Interviewer: The target is a thiamine-binding protein from Chloroflexota: MDPNRTVNIGIQVLPLTEEALPIIERAIATLQANAQLNSDLTVEVGPLETTIEGPFEAAFDAAKAAHLACIEAGADHVVTFIKIADGAGGSMTIEEKTARYRE

The starting binder is a nanobody: QVQLQESGGGLVQAGSSLRLACAATGSTSSLDVMGWYRQAPGKQRGMVAIIKKNGNANYADSVKGRFTISRDNAKNTVYLQMNSLKPEDTATYYCHAMSVERYGRYYIGDSYWGQGTQVTVSS

The predicted pose of the binder on its target:
């Protein structure tokens, strides 16, 4: 399996602290920094979560960095949700995976 | 911390040129990426051009061939040369800088924004 296959990662950080917004902003800036310094990564900030597209190892490292940025920013506790869309030929949509079960 | 000061905006006729400048002061040794974003009324802020410390630049498709970004690392200043201006280029232009700190295999970053400078292109 190619460790550099392109995947899609959805990430949402949830700092459990009184002033969560600045900590979330630091996580987003961290994701954007990893994408700007690595041309193989694309980062799209959405209303509910941020999407990272790129080679598996680099995309996962960027997601890890966002979680750690919350800790570095002083979060008492942080819960991070990571979803990985992956497959033998790279990323595969949920619709493609579930097509056999449609009515 | 980092402060960004833009200059060079204004009102010009279509086909004219403008040069924007943005000087960074403060803790500027770690500014790995600098650039320009723009926002027209009722639209989202979008990337115009970015440049890395090593000089590598990226442009939005709508400005390729007309705009040139450059950077003077000694002065911590980024420039945007805007040629062949069109009314569609009318917007508030914001300077952006990103500081980056490396932790092993990954980077932790911060963003800084200028106050914006208006560019208006009349037909």
């Amino acid at each position: 399996m190619d460790p550099n296959r392109t995947v899609n990662i959805g990430i949402q950080v949830l700092p459990l602290t009184e002033e969560a917004l600045p900590i979330i902003e630091r996580a987003i800036a961290t994701l954007q920094a990893n994408a700007q310094l690595n041309s193989d990564l694309t980062v799209e900030v959405g209303p509910l979560e941020t999407t990272i597209e790129g080679p598996f190892e680099a995309a996962f490292d960027a997601a890890k960095a966002a979680h750690l940025a919350c800790i570095e920013a002083g979060a008492d506790h942080v819960v991070t949700f990571i979803k990985i869309a992956d497959g033998a030929g790279g990323s595969m949509t949920i619709e493609e995976k579930t097509a056999r079960y449609r009515e | 911390q980092v402060q960004l000061q833009e200059s060079g905006g204004g009102l010009v006729q279509a086909g004219s040129s403008l040069r924007l400048a943005c000087a960074a002061t403060g803790s500027t040794s770690s500014l790995d990426v600098m650039g320009w974003y723009r926002q027209a009324p009722g639209k989202q802020r979008g990337m115009v051009a970015i440049i890395k410390k090593n000089g590598n630049a990226n442009y939005a498709d709508s400005v390729k061939g007309r705009f040139t970004i450059s950077r003077d690392n000694a002065k911590n200043t980024v420039y945007l040369q805007m040629n062949s201006l069109k009314p569609e280029d009318t917007a508030t232009y914001y300077c952006h800088a990103m500081s980056v700190e490396r932790y092993g295999r990954y980077y932790i970053g911060d963003s800084y924004w200028g106050q914006g400078t208006q560019v208006t292109v009349s037909s």

Designer: Every structure and binding outcome here comes from computation rather than measurement.

Interviewer: Numbering each chain sequentially, take binder Ser111→Ala in CDR3, where serine grazes the target's Ala29. True or false: the variant is predicted to outperform the starting design.

Designer: True, so it is carried forward. Alanine still only brushes Ala29, but binder Tyr106 and Ile108 gain contacts with the target's Lys64 and Leu68, respectively. Losing the hydroxyl may let the loop settle closer.

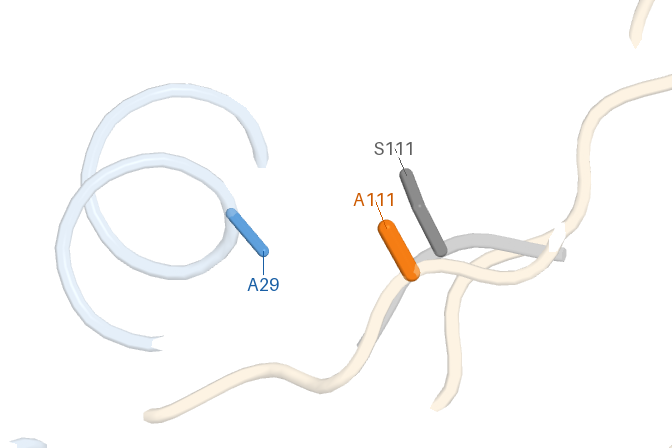
Ser111→Ala beside Ala29, with the old side chain gray, the new one orange and the target blue. Here and below, any dashes link polar atoms that lie close in one sampled model; the text counts only contacts that most of the models share.

Interviewer: Binder Gly109, also in CDR3, makes a backbone hydrogen bond to the target's Thr30. Is Gly109→Asp predicted to be harmful or helpful?

Designer: Very harmful, with no reliable binding pose. A backbone this close to the target's helix probably leaves little room for a charged side chain.

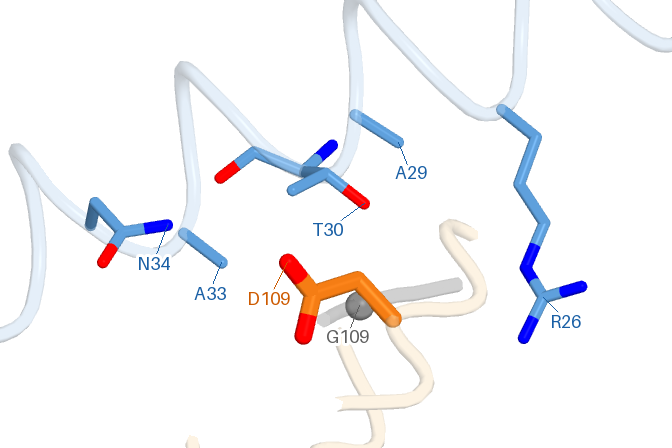
Gly109→Asp laid onto the earlier pose, near target Thr30 and Ala33.

Interviewer: I'm considering Met98→Phe, where the CDR3 methionine rests against the target's Ala29 and Ala33. Should I expect better or worse binding than the best design so far?

Designer: Worse, by prediction. The ring keeps both contacts and adds target Gln32 and Gln36, so contacts don't explain the drop.

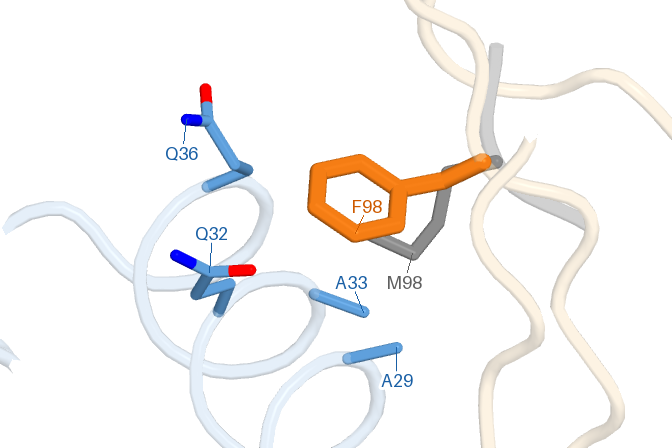
Met98→Phe with target Ala29, Gln32, Ala33 and Gln36.

Interviewer: Binder His96, at the base of CDR3, just reaches the target's Gln36. True or false: His96→Lys is predicted to beat the best design so far.

Designer: False, they roughly tie, and histidine stays. Lysine hydrogen-bonds to target Gln32, while binder Met98 loses target Ala29; the two may cancel.

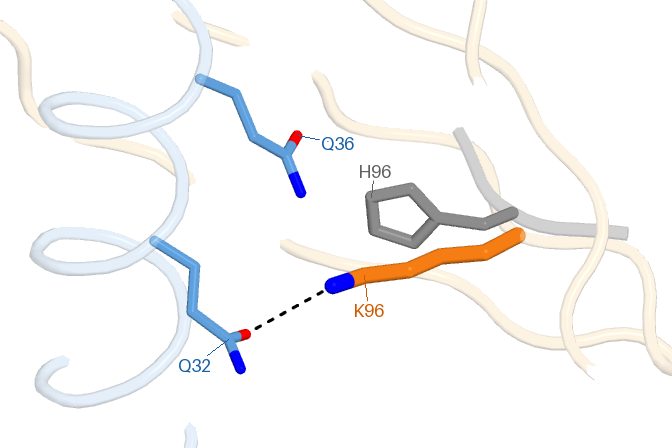
His96→Lys near target Gln32 and Gln36.

Interviewer: Binder Asp110 in CDR3 lies against the target's Arg26 and forms a salt bridge with it. Does Asp110→Tyr harm or help the modelled complex?

Designer: Neither, so aspartate stays. Tyrosine touches Arg26 without the salt bridge. Meanwhile target Lys64 gains a hydrogen bond from binder Tyr106, but also a like-charged neighbor in binder Arg105. The salt bridge seems replaceable.

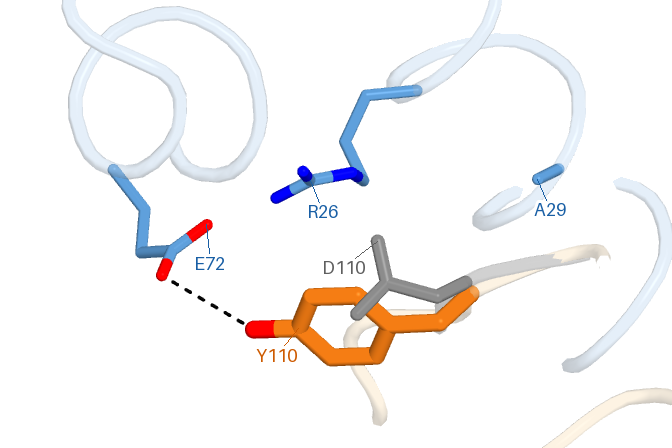
Asp110→Tyr with target Arg26, Ala29 and Glu72.

Interviewer: Binder Ala111 only skims the target's Ala29. Would Ala111→Tyr be expected to bind better or worse?

Designer: Far worse, with no dependable pose predicted. Light contact need not mean spare room: the ring probably crowds the helix.

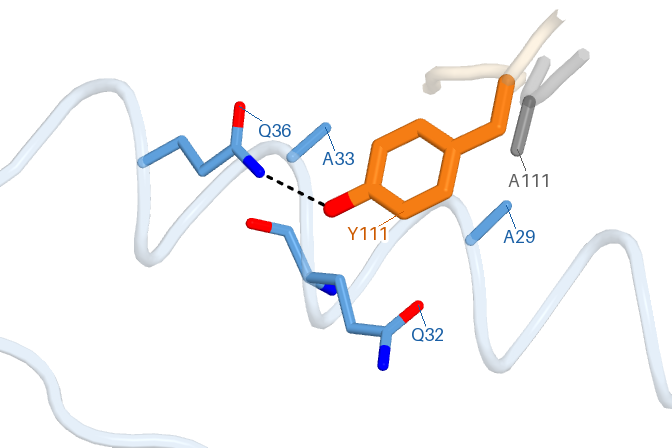
Ala111→Tyr near target Ala29, Gln32, Ala33 and Gln36.

Interviewer: Back to binder His96 and its slight touch on target Gln36. True or false: His96→Leu comes out ahead in the predictions.

Designer: False, it falls behind. Leucine makes no consistent target contact. Since lysine was tolerated, a polar group may suit this spot facing glutamines.

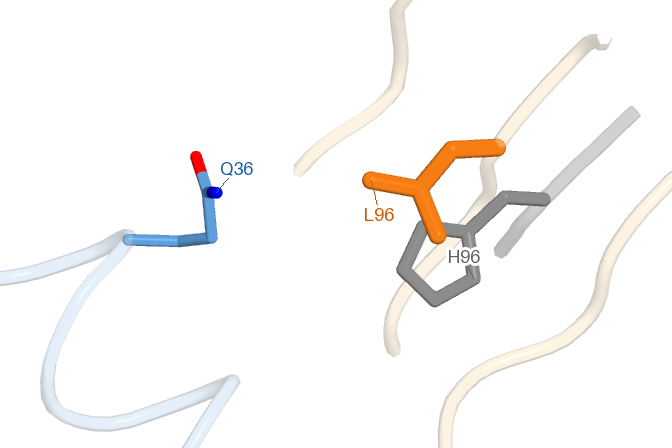
His96→Leu beside target Gln36.

Interviewer: Binder Tyr107 in CDR3 leans on the target's Asn34 and Leu37, with a backbone hydrogen bond to Asn34. Is Tyr107→Gly computed to harm or help?

Designer: It harms badly, leaving no convincing pose. Glycine removes the side-chain packing and probably loosens the backbone that makes the bond.

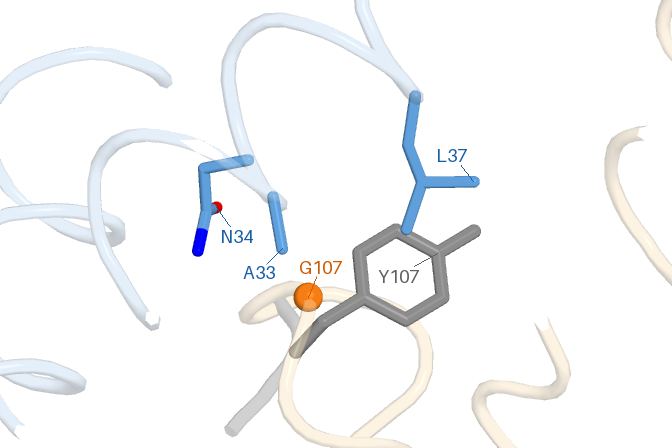
Tyr107→Gly with target Ala33, Asn34 and Leu37.

Interviewer: Suppose I order Tyr107→Met, replacing that same ring against target Asn34 and Leu37. Is predicted binding better or worse?

Designer: Better, and it joins Ala111 in the best design so far. Methionine keeps both contacts and the backbone bond. Binder Met98 gains target Gln36, and binder Tyr106 hydrogen-bonds to target Lys64, though binder Arg105 now sits near that like charge. A flexible hydrophobic chain may fit more easily than a ring.

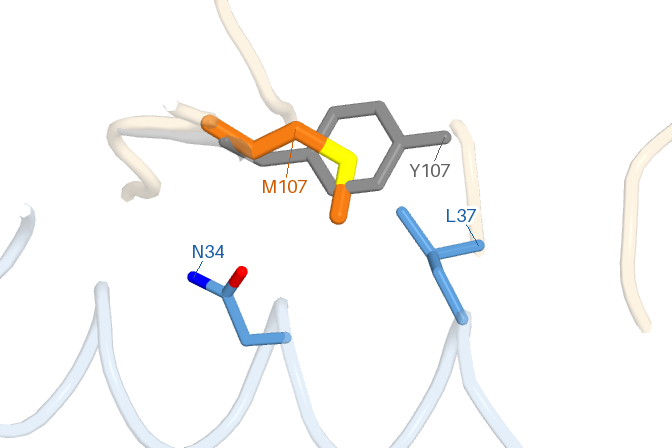
Tyr107→Met against target Asn34 and Leu37.

Interviewer: That CDR3 Arg105, besides neighboring target Lys64, touches and salt-bridges target Asp61. True or false: Arg105→Glu is predicted to outperform the best design so far.

Designer: False, it does far worse. Glutamate has no stable target contact, and a new salt bridge from binder Glu101 to target Arg26 doesn't compensate. Repulsion from Asp61 likely outweighs any attraction to Lys64.

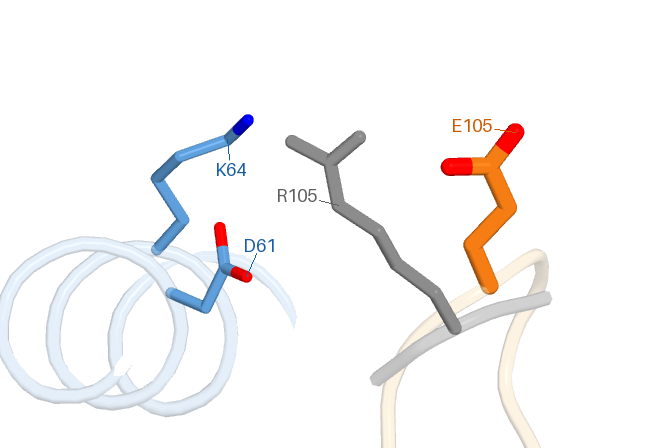
Arg105→Glu near target Asp61 and Lys64.

Interviewer: Binder Met98 now touches target Ala29, Gln32, Ala33 and Gln36. With Met107 in place, is Met98→Phe harmful or helpful in the model?

Designer: Helpful, and it is kept. The ring covers the same residues, while binder His96 loses a hydrogen bond to Gln36, so contacts don't explain the gain. This mutation hurt alongside Tyr107, which suggests the two positions are coupled, perhaps through how the loop sits.

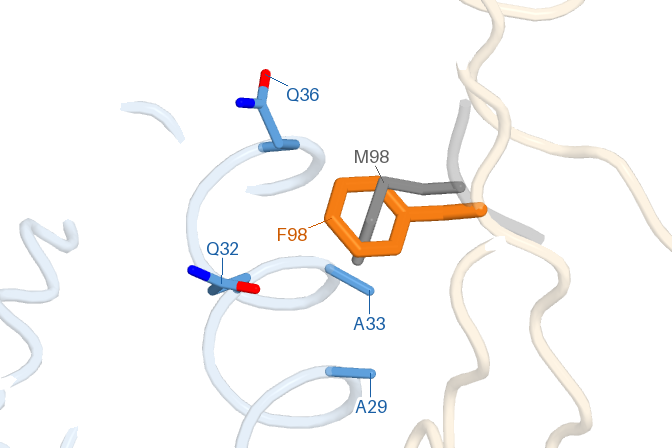
Met98→Phe beside target Ala29, Gln32, Ala33 and Gln36.

Interviewer: Binder Tyr106 in CDR3 lies across target Asp61, Lys64, Ala65 and Leu68, hydrogen-bonding to Lys64. Should Tyr106→Phe bind better or worse?

Designer: About the same, by prediction, so tyrosine stays. Phenylalanine keeps the packing without the hydrogen bond, suggesting the ring does most of the work.

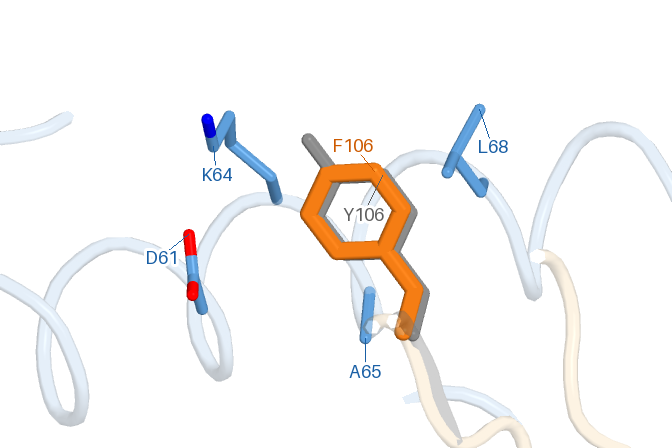
Tyr106→Phe with target Asp61, Lys64, Ala65 and Leu68.

Interviewer: Binder Gly109 currently makes backbone hydrogen bonds to target Arg26 and Thr30. True or false: Gly109→Trp improves predicted binding.

Designer: False. It drops sharply, and the model finds no trustworthy pose. Tryptophan is probably far too large for the gap.

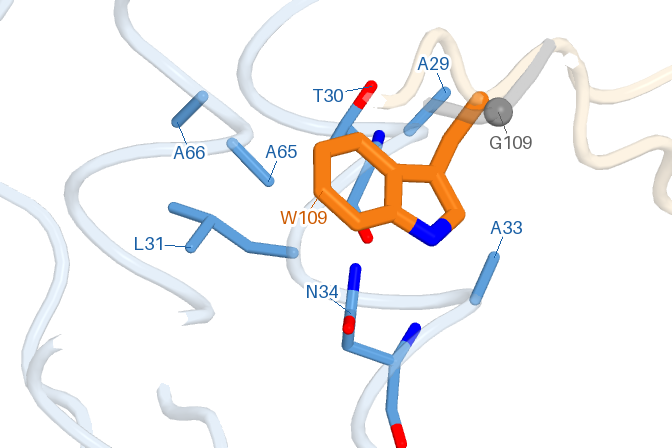
Gly109→Trp superimposed on the earlier pose, near target Thr30, Asn34 and Ala65.

Interviewer: And Gly109→Asn, at the same glycine bonded to target Arg26 and Thr30: predicted to harm or help?

Designer: To harm greatly, again without a settled pose. Asparagine is aspartate's uncharged counterpart, so size or buried polarity seems a likelier problem than charge alone.

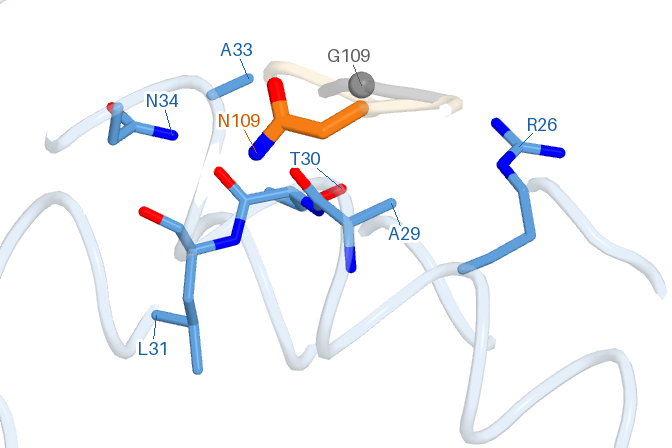
Gly109→Asn placed on the earlier pose, near target Ala29, Thr30 and Ala33.

Interviewer: Binder Phe98 covers target Ala29, Gln32, Ala33 and Gln36. If I choose Phe98→Trp, does modelled binding rise or fall?

Designer: It falls steeply. Tryptophan loses Ala29 and keeps the rest. The double ring may be too bulky to sit flush on the helix.

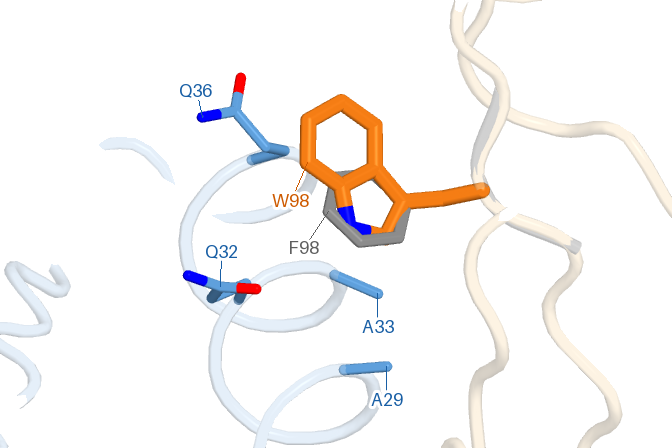
Phe98→Trp with target Ala29, Gln32, Ala33 and Gln36.

Interviewer: Binder Tyr106 still spans target Asp61, Lys64, Ala65 and Leu68 and bonds to Lys64. True or false: Tyr106→Asn is predicted to do better.

Designer: False, it underperforms. Asparagine loses Asp61 and the hydrogen bond. Phenylalanine did without that bond at no clear cost, so the smaller, more polar surface is the likelier cause.

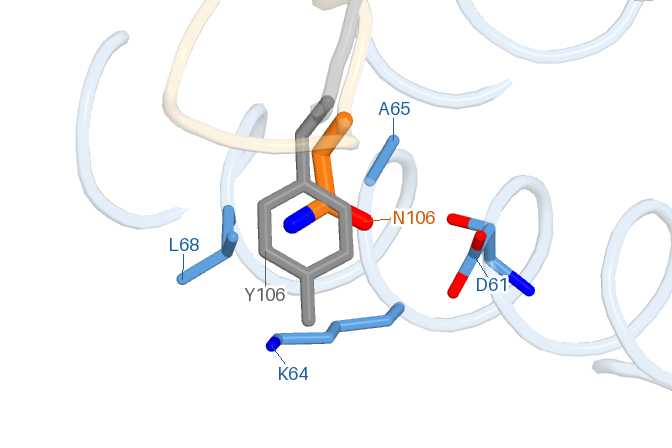
Tyr106→Asn near target Asp61, Lys64, Ala65 and Leu68.

Interviewer: Binder Ile108 in CDR3 nestles against the target's Leu68 and Ala69. Is Ile108→Asn expected to be harmful or helpful?

Designer: Severely harmful; no credible pose emerges. An amide on this hydrophobic patch would probably give up water without finding hydrogen-bond partners.

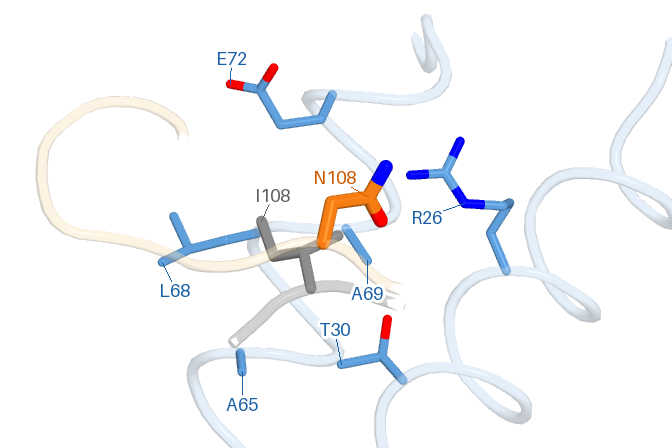
Ile108→Asn overlaid on the earlier pose, near target Leu68 and Ala69.

Interviewer: I'm weighing Gly109→Ala, at the glycine whose backbone bonds to target Arg26 and Thr30. Is predicted binding better or worse?

Designer: Better, and this step is carried forward. Alanine keeps the Thr30 bond but not the Arg26 one, and binder Ile50 in CDR2 gains contact with target Gln36. A methyl may fill a space too tight for larger groups, or steady the loop.

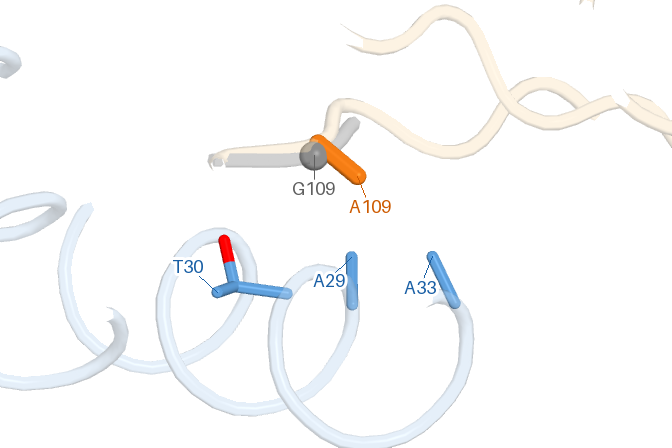
Gly109→Ala with target Ala29, Thr30 and Ala33.

Interviewer: With Ala109 in place, binder Tyr106 still touches target Asp61, Lys64, Ala65 and Leu68, bonding to Lys64. True or false: Tyr106→Phe now wins in the predictions.

Designer: False, they tie again, and tyrosine stays. The packing persists without the hydrogen bond, so the hydroxyl again looks dispensable.

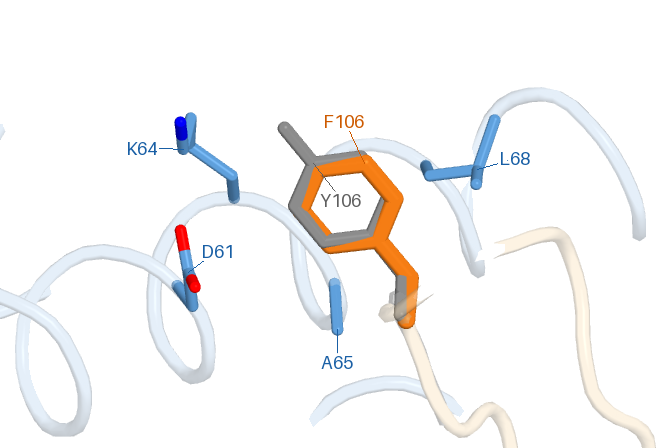
Tyr106→Phe against target Asp61, Lys64, Ala65 and Leu68.

Interviewer: Which design is best overall?

Designer: The one carrying Met98→Phe/Tyr107→Met/Gly109→Ala/Ser111→Ala. It is predicted to bind far better than the start, with a confidently modelled interface.

Its sequence is: QVQLQESGGGLVQAGSSLRLACAATGSTSSLDVMGWYRQAPGKQRGMVAIIKKNGNANYADSVKGRFTISRDNAKNTVYLQMNSLKPEDTATYYCHAFSVERYGRYMIADAYWGQGTQVTVSS

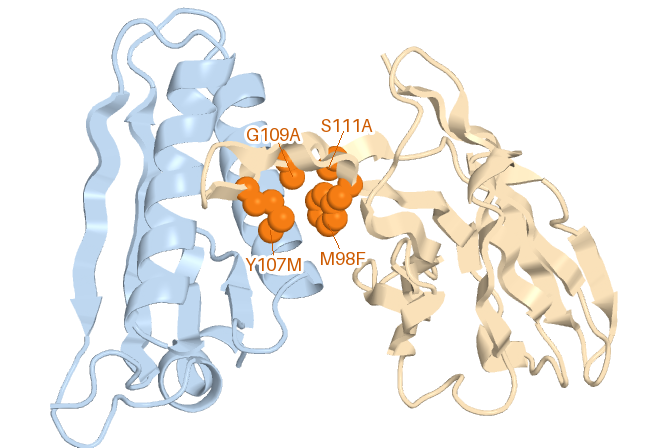
The final complex, target pale blue and binder pale orange, with side chains that differ from the start as orange spheres.

Interviewer: What does this target want from a binder?

Designer: The predictions favor a CDR3 that fits closely against its helices, largely through hydrophobic side chains. That means an aromatic ring at binder 106 over target Ala65 and Leu68, methionine at 107 against Asn34 and Leu37, and isoleucine at 108 against Leu68 and Ala69. Phenylalanine suits binder 98, over target Ala29 and Ala33, though it helped only once Met107 was present.

They also favor alanine at binder 109 and 111, backbone hydrogen bonds to target Thr30 and Asn34, a polar residue at binder 96, and binder Arg105 paired with target Asp61. The binder's Asp110 salt bridge and Tyr106 hydroxyl appear negotiable.

They argue against anything larger than alanine at binder 109, bulk at 111, tryptophan at 98, glycine at 107, a negative charge at 105, and small polar replacements at 106 or 108.